Mutating a nanobody against a flavohemoprotein globin domain

The target is the globin domain of the flavohemoprotein from Oceanobacillus iheyensis.

Target sequence: VLLDKKTTEIIKATVPVLKEHGEAITKHFYKILLENNPELKNVFNQTNQRKGAQSKALANTVYAAAANIEKLEEILPHVKQIAHKHVSLNIKPEQYPIVGKYLLIAIKEVLGDAATDEIIEAWEKAYFVIADIFISVEK

Starting nanobody, numbered sequentially rather than by an antibody scheme: QLQLVESGGGLVQAGGSMRLSCAASGSVRYYVMGWHRQAPGKQRELVAAIVLEKTTYDDSVKGRFTISRDNTKNTVYLQMNSLKVEDTAVYYCARSSLIDGRPDYWGQGTQVTVSS

The predicted pose of the binder on its target:
């Protein structure tokens, strides 16, 4: 079991809200990530015309994996294939906490009062489960 | 709801060694984990911190203390060598919030007493 039942229930309940605001969250995430971590521009180089697409694809993969967390074994081949395509972005294991931090801040700032501490904690847990999968694919 | 439980404290003579453990009820892998101490009449202060493979130490303990982590056991350690009387304090384990970077979970503390 990768996540406890309470966390899984919160994730499943909040996926629709995150998807509804997904483009706003993703744009804000990319902006604040690179403003505060300019060295990560090299990870996303070649991407001025694609940087919205990269952050949208990563966010959508996280949302999809989270929405199906109870059935992760069933969708793992698809998650691994998507992760394999994104591994070419050279995101190192030590960069996933930084990425996670700014994704969660973006969720919190875009959703405002709707992003309770409980919701943010649940998504933090889900993010690191998914990050571990991405890291394992890179090895 | 994360729980942090320190152990390993006690009485030790100056020059001696002691290892503290901090068992967490949840993941420590991607978080900044720290050991803090509070001597009588003083404010709680950071002694050592670890995030992934990076460690930092207060100048007063560099070369004497080593922080480490076992992610499979969700446990953080502080190896304390060449102990001095001024290391006497209650030692607390903390996990920092990912978002704001400040400790938001603390253990109950374990007493370390260094006698001359």
């Amino acid at each position: 079991v990768l996540l406890d039942k309470k966390t899984t229930e919160i994730i499943k309940a909040t996926v629709p809200v995150l998807k509804e605001h997904g483009e706003a969250i993703t744009k804000h995430f990319y902006k604040i990530l690179l403003e505060n971590n300019p060295e990560l521009k090299n990870v996303f180089n070649q991407t001025n015309q694609r940087k919205g697409a990269q952050s949208k694809a990563l966010a959508n993969t996280v949302y999809a994996a989270a929405a199906n967390i109870e059935k992760l074994e069933e969708i793992l081949p698809h998650v691994k294939q998507i992760a394999h395509k994104h591994v070419s972005l050279n995101i190192k294991p030590e960069q996933y906490p930084i990425v996670g931090k700014y994704l969660l801040i973006a969720i919190k700032e875009v959703l405002g009062d709707a992003a309770t501490d409980e919701i943010i904690e649940a998504w933090e847990k889900a993010y690191f489960v998914i990050a571990d999968i991405f890291i394992s694919v890179e090895k | 709801q994360l729980q942090l439980v320190e152990s390993g404290g006690g009485l030790v003579q100056a020059g001696g060694s002691m290892r503290l453990s901090c068992a967490a009820s949840g993941s420590v892998r991607y978080y900044v984990m720290g050991w803090h101490r509070q001597a009588p009449g003083k404010q709680r202060e950071l002694v050592a911190a670890i995030v992934l493979e990076k460690t930092t130490y207060d100048d007063s303990v560099k070369g004497r203390f080593t922080i480490s982590r076992d992610n499979t056991k969700n446990t953080v350690y502080l190896q304390m060598n060449s102990l001095k009387v001024e290391d006497t304090a209650v030692y607390y384990c903390a996990r920092s919030s990912l978002i704001d970077g400040r400790p938001d979970y603390w253990g109950q503390g374990t007493q370390v007493t260094v006698s001359s």

Every structure and outcome here is a computed prediction, and none has been tested by experiment.

The binder's V51, in CDR2, has no steady contact with the target. Does the V51Q mutant weaken or strengthen the predicted association?

Result: It strengthens it, and this mutant becomes the incumbent, the best design so far and the base for further mutation. The glutamine only grazes target P97, which is too little to explain the gain.

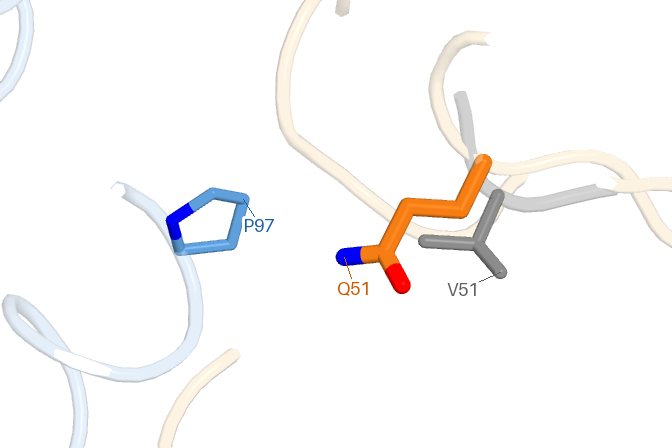
V51Q beside target P97, with the old side chain in gray, the new one in orange and the target in blue. Throughout, dashed lines are the polar contacts of just the one model drawn; the description keeps to bonds found in a majority of the models.

The binder's R29, in CDR1, forms a salt bridge with target D132. If I introduce R29H, does predicted binding go down?

Result: No, it holds about steady, and the incumbent keeps R29. Histidine gives up the salt bridge and just brushes D132. The charge pair therefore seems to add little, as often happens when water competes for both partners.

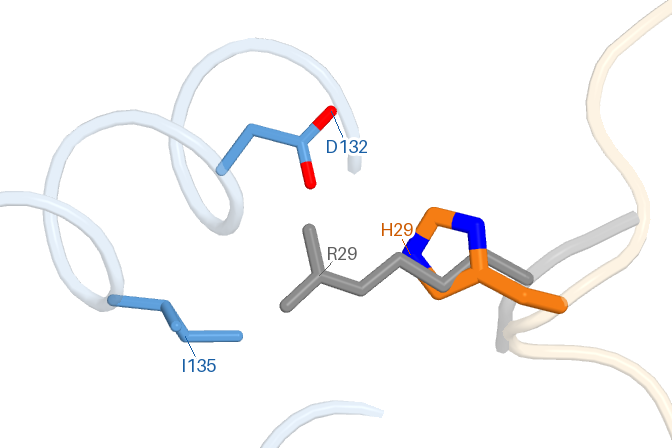
R29H with target D132 and I135.

The binder's Y105, in CDR3, makes only light contact with target E121. Would Y105N leave predicted binding any different from the incumbent's?

Result: Yes, it is probably weaker, and Y105 stays. Asparagine makes no lasting contact with the target. If the loss is real, it may be because the shorter side chain cannot reach E121.

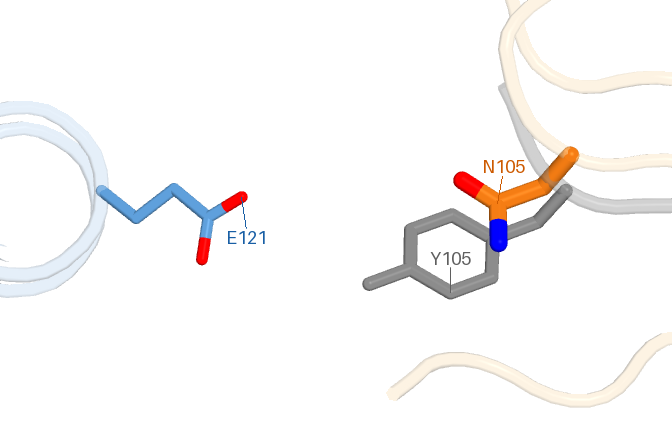
Y105N with target E121.

The binder's Y31, in CDR1, hydrogen-bonds to target E124 and rests against both E124 and F128. With Y31R, would the binder be expected to hold the target more firmly?

Result: No, far less firmly, so the mutation is dropped. Arginine forms a salt bridge with E124, and binder Y105 gains a hydrogen bond to target E121. However, the ring's packing is gone, binder Y30 stops packing against target D132, and binder L52 and L98 both come away from target P97. A matching charge apparently cannot replace a ring that may also help seat its neighbors.

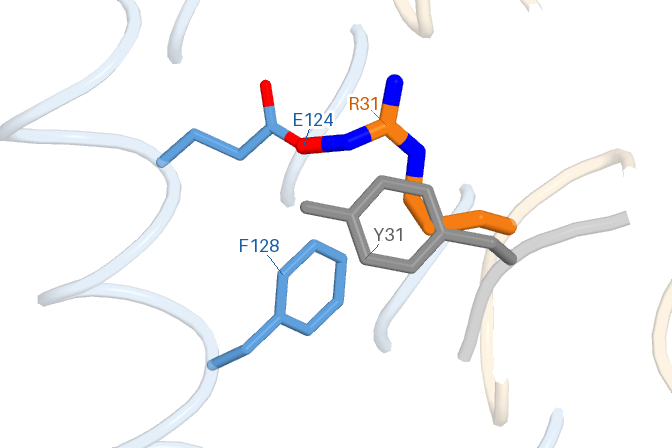
Y31R with target E124 and F128.

The binder's I99, in CDR3, sits against the hydrophobic target residues L104 and I105. Does I99Y weaken or strengthen the modelled association?

Result: It weakens it greatly, and I99 stays. Tyrosine keeps both contacts and also reaches target K108 and I120. Nearby, binder L98 meets target L104, and binder S97 and the L98 backbone form hydrogen bonds to target E124, while binder Y31 loses its own bond to that residue. The added contacts do not explain the drop. One possibility is that fitting a hydroxyl into this greasy patch forces a costly rearrangement.

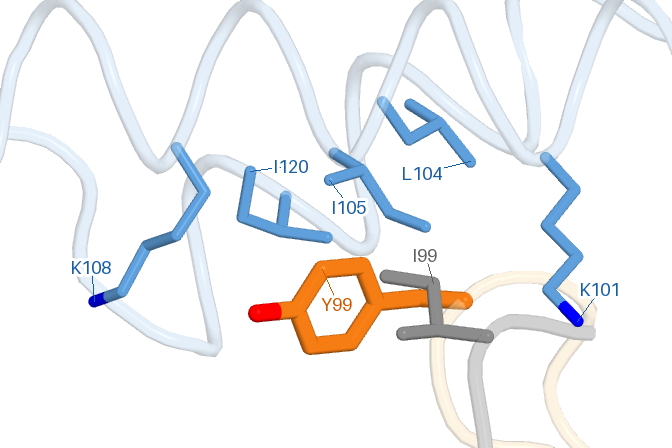
I99Y with target K101, L104, I105, K108 and I120.

Phenylalanine offers the same ring without the hydroxyl in place of binder I99, which touches target L104 and I105. So if I introduce I99F, does predicted binding go down?

Result: No, it stays about level, and the incumbent is unchanged. Phenylalanine lies against target L104, I105 and I120, with a backbone hydrogen bond to K101. Binder Y105 gains a hydrogen bond to target E121, while binder L52 leaves target P97. Since a ring is tolerated here, tyrosine's hydroxyl is the likely source of its penalty.

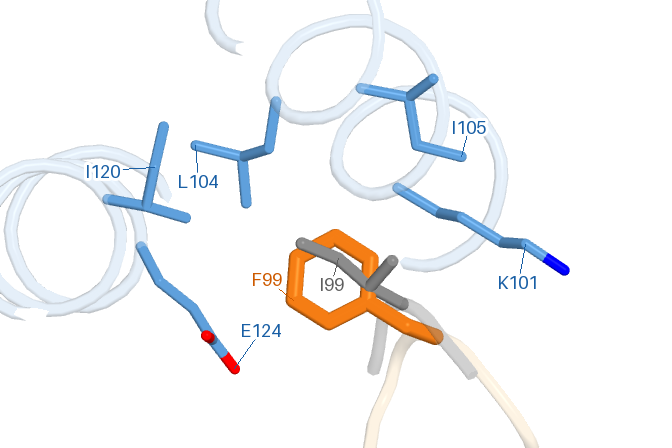
I99F with target K101, L104, I105, I120 and E124.

The binder's Y30, in CDR1, lies against target P97, F128, D132 and I135, and hydrogen-bonds to D132. Would the Y30L mutant be predicted to bind any differently from the incumbent?

Result: Yes, far more weakly, and Y30 is retained. Leucine touches target P97, F128, A131 and I135 but loses D132, and binder Y31 no longer packs against target E124. New hydrogen bonds join binder S27 to target D132, binder R29 to the D132 backbone, and the binder's Q1 backbone to target D4, yet they do not compensate. The site seems to need more than hydrophobic contact, perhaps a broad ring and a hydrogen bond together.

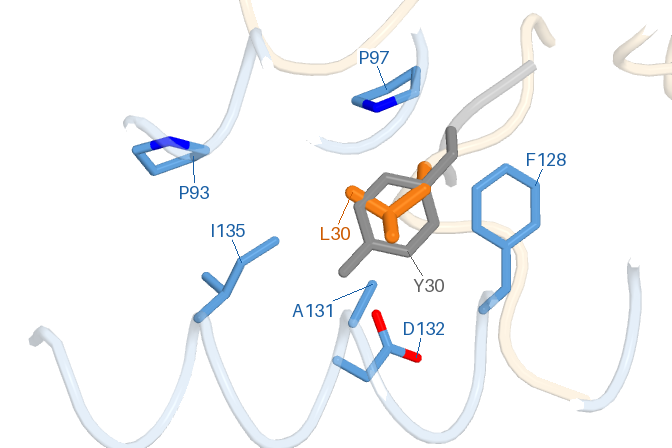
Y30L with target P93, P97, F128, A131, D132 and I135.

Y30R puts a positive charge where the binder's tyrosine meets target D132 and the nonpolar P97, F128 and I135. With this mutation, would the modelled binder hold on more firmly?

Result: No, much less firmly, and the incumbent stands. The prediction settles on no reliable binding arrangement, so there are no new contacts to read. Arginine could in principle pair with aspartate, but a flexible, charged chain probably suits the surrounding nonpolar surface poorly.

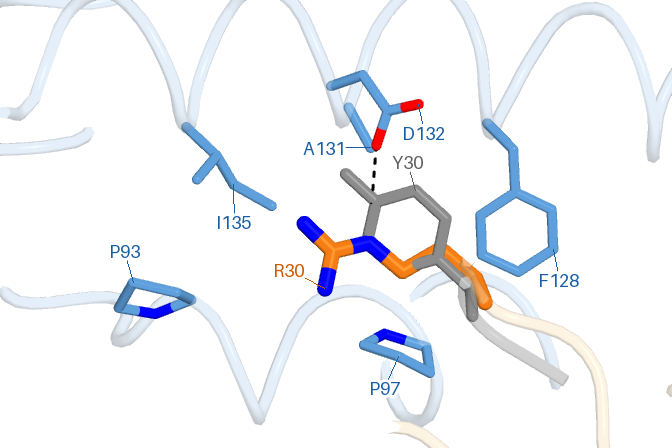
Y30R with target P93, P97, F128, A131, D132 and I135.

Binder Y31 lays its ring against target E124 and F128 and hydrogen-bonds to E124. Does Y31F, which removes only the hydroxyl, weaken or strengthen the predicted association?

Result: It weakens it, and Y31 stays. The ring still meets both target residues, but the hydrogen bond is gone, and binder L98 loses its packing against target P97 and E124. The loss is smaller than with arginine, which suggests that ring and hydroxyl each contribute.

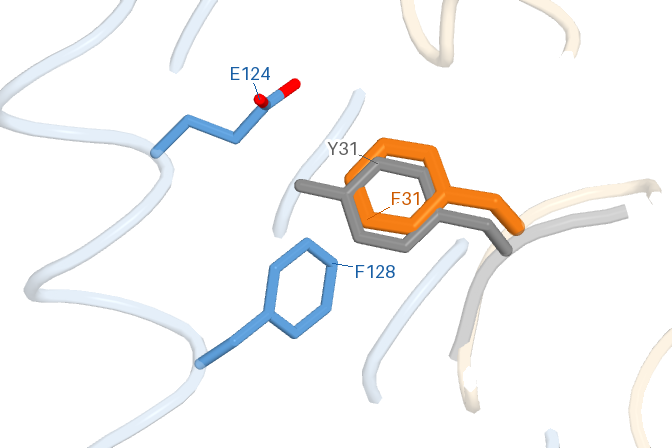
Y31F with target E124 and F128.

Valine is small and branched compared with binder Y30, which spans target P97, F128, D132 and I135. If I introduce Y30V, does computed binding go down?

Result: Yes, it drops steeply, and the mutant is set aside. It cannot be placed on the target with confidence. Valine presumably neither fills the tyrosine's space nor replaces its hydrogen bond, in keeping with the leucine result.

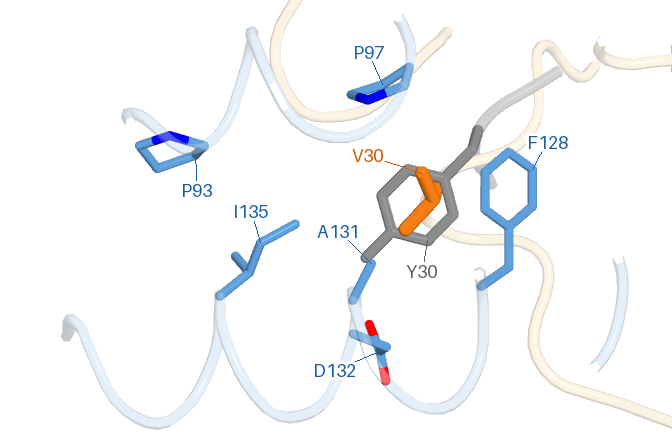
Y30V with target P93, P97, F128, A131, D132 and I135.

I99Q puts a polar amide where the binder's isoleucine contacts target L104 and I105. Would it leave expected binding any different from the incumbent's?

Result: Yes, much weaker, and I99 remains. No dependable bound structure emerges. Taken with the phenylalanine and tyrosine mutants, this suggests that the patch accepts a change of size more readily than a polar group.

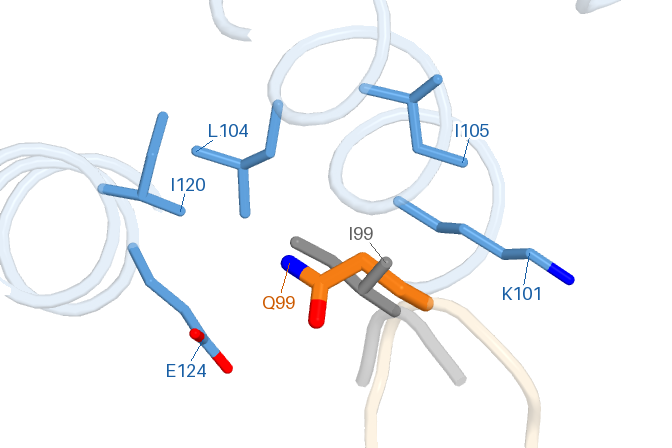
I99Q with target K101, L104, I105, I120 and E124.

Y31I substitutes a branched hydrocarbon for the binder tyrosine that bonds to target E124 and leans on F128. Would a binder carrying it be expected to grip more firmly?

Result: No, far less firmly, and the incumbent keeps Y31. The mutant's position on the target is uncertain. Isoleucine fares worse than phenylalanine, so a flat aromatic shape probably matters here beyond simple hydrophobicity.

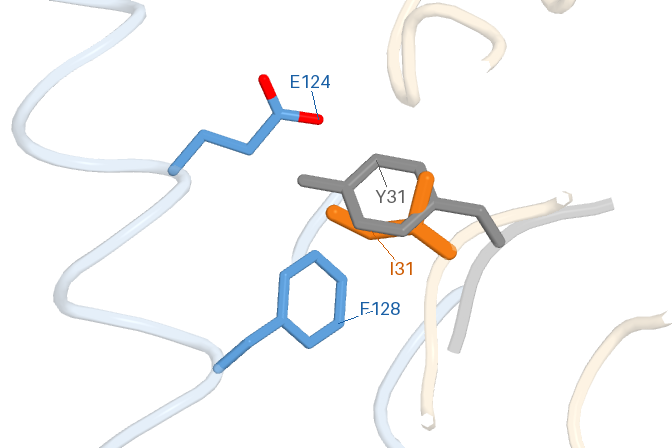
Y31I with target E124 and F128.

The binder's L98, in CDR3, nestles among target P97, K101, E124 and F128. Does L98Y weaken or strengthen the computed association?

Result: It weakens it sharply, and L98 stays. The predicted complex is too uncertain to show why. Leucine is bordered by several target residues, so a larger, rigid ring with a polar tip may not fit.

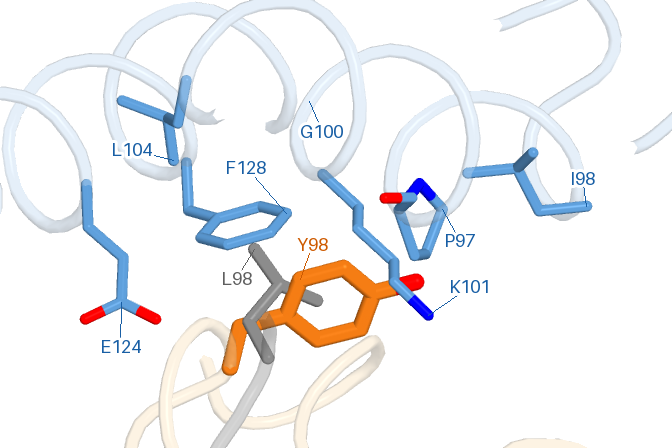
L98Y with target P97, G100, K101, L104, E124 and F128.

The binder's L52, in CDR2, rests on target E94 and P97. If I introduce L52N, does predicted binding go down?

Result: No, it is about the same, and the incumbent keeps L52. Asparagine still meets E94 but no longer P97. Leucine's contact with that proline appears to be worth little.

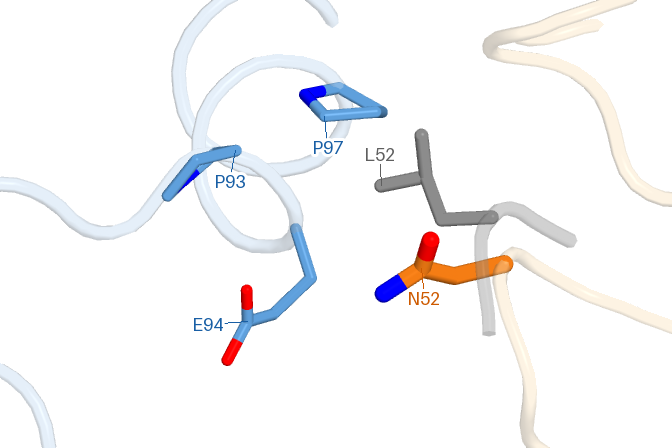
L52N with target P93, E94 and P97.

L52F places an aromatic ring where the binder's leucine touches target E94 and P97. Would this mutant be predicted to bind any differently from the incumbent?

Result: Yes, more strongly, and L52F joins V51Q in the new incumbent. Phenylalanine keeps both contacts and extends to target P93. Aromatic rings often stack well against prolines, which may account for the gain. Binder Y105 also gains a hydrogen bond to target E121, though that bond appears in Y31R and I99F without any overall improvement.

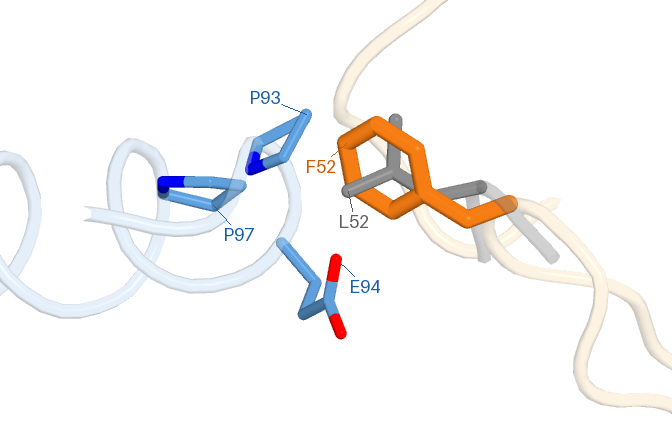
L52F with target P93, E94 and P97.

L98Q brings a polar side chain of similar size to the binder position surrounded by target P97, K101, E124 and F128. With it, would the modelled binder hold the target more firmly?

Result: No, much less firmly, and L98 is retained. No trustworthy bound arrangement is found. Although lysine and glutamate end in charges, their carbon stems can join proline and phenylalanine in lining a nonpolar hollow. A snug site of that kind would explain the losses with both glutamine and tyrosine.

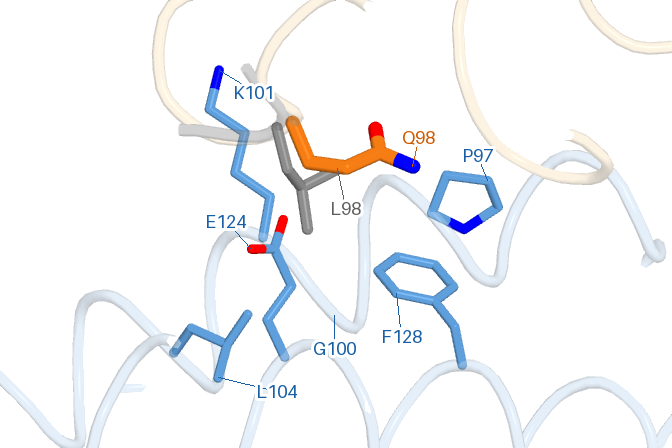
L98Q with target P97, G100, K101, L104, E124 and F128.

The incumbent's R29 still makes its salt bridge with target D132. Does R29Y weaken or strengthen the predicted association?

Result: It strengthens it slightly, and R29Y is added to the incumbent. The salt bridge disappears and tyrosine only skims target P93. Binder I99 regains a contact with target L104 that is also present in the starting design. These small shifts do not clearly explain the gain, but as with R29H, the salt bridge looks dispensable.

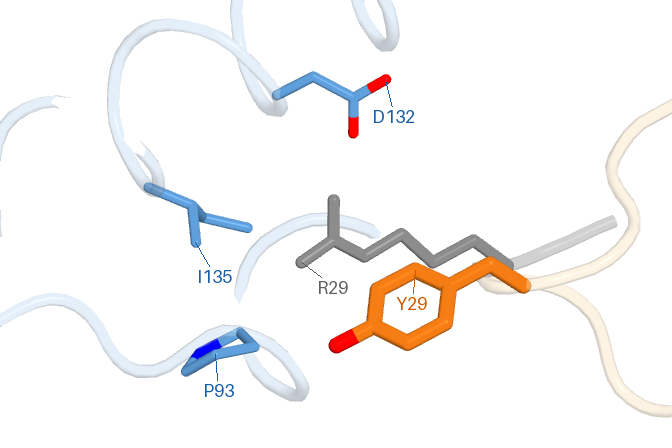
R29Y with target P93, D132 and I135.

The binder's F52 covers target P93, E94 and P97. If I introduce F52N, does predicted binding go down?

Result: Yes, it falls a long way, and F52 stays. Asparagine keeps only E94. Binder Y30 also loses contact with target Y96, binder I99 leaves target L104, and binder Y105 loses its hydrogen bond to target E121. Asparagine roughly matches leucine in the earlier comparison, so the drop probably reflects what the ring has added, although position 29 has also changed since then.

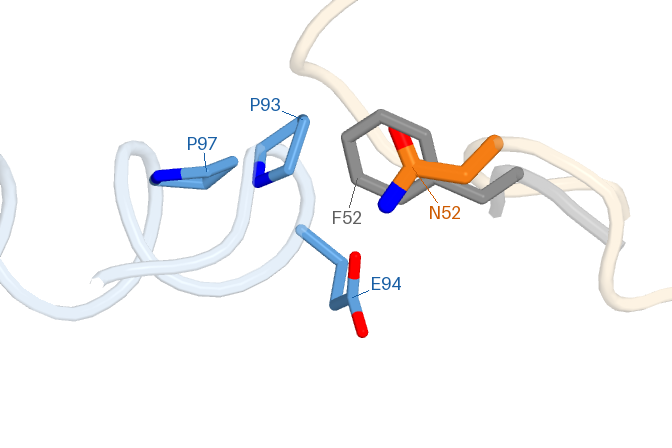
F52N with target P93, E94 and P97.

The best design overall is R29Y/V51Q/L52F. It is predicted to bind far better than the starting nanobody, and its interface is modelled with confidence.

Final sequence: QLQLVESGGGLVQAGGSMRLSCAASGSVYYYVMGWHRQAPGKQRELVAAIQFEKTTYDDSVKGRFTISRDNTKNTVYLQMNSLKVEDTAVYYCARSSLIDGRPDYWGQGTQVTVSS

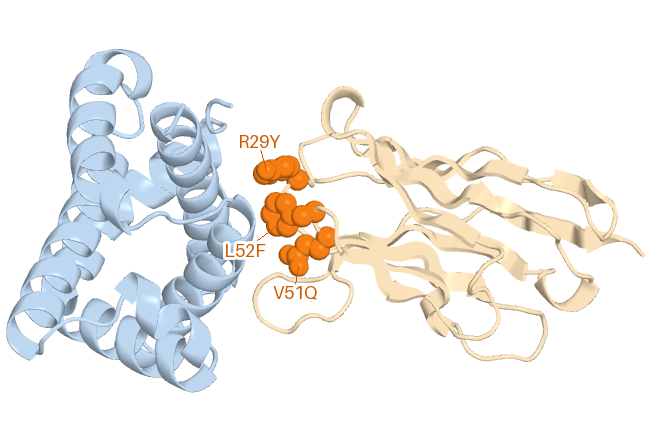
The whole final complex, with the target in pale blue, the binder in pale orange and the side chains of R29Y/V51Q/L52F as orange spheres.

What does this target want from a binder? The predictions favor a core of two CDR1 tyrosines and two hydrophobic CDR3 residues. In the final design, binder Y30 packs against target Y96, P97, F128, A131, D132 and I135, and hydrogen-bonds to both the side chain and backbone of D132. Binder Y31 similarly combines packing against target E124 and F128 with a hydrogen bond to E124. Binder position 98 favors a compact, nonpolar leucine, while position 99 accepts isoleucine or phenylalanine against target L104 and I105.

Around that core, the predictions favor phenylalanine at binder position 52, over target P93, E94 and P97. They also prefer binder Q51 and, slightly, Y29, for reasons the contacts leave unclear. Binder Y105 is probably worth keeping within reach of target E121.

The predictions disfavor replacing either of the binder's core tyrosines, especially with a nonaromatic residue, and bringing polar groups to its positions 98 or 99. They also argue against trading packing for a salt bridge, or assuming that extra contacts mean tighter predicted binding.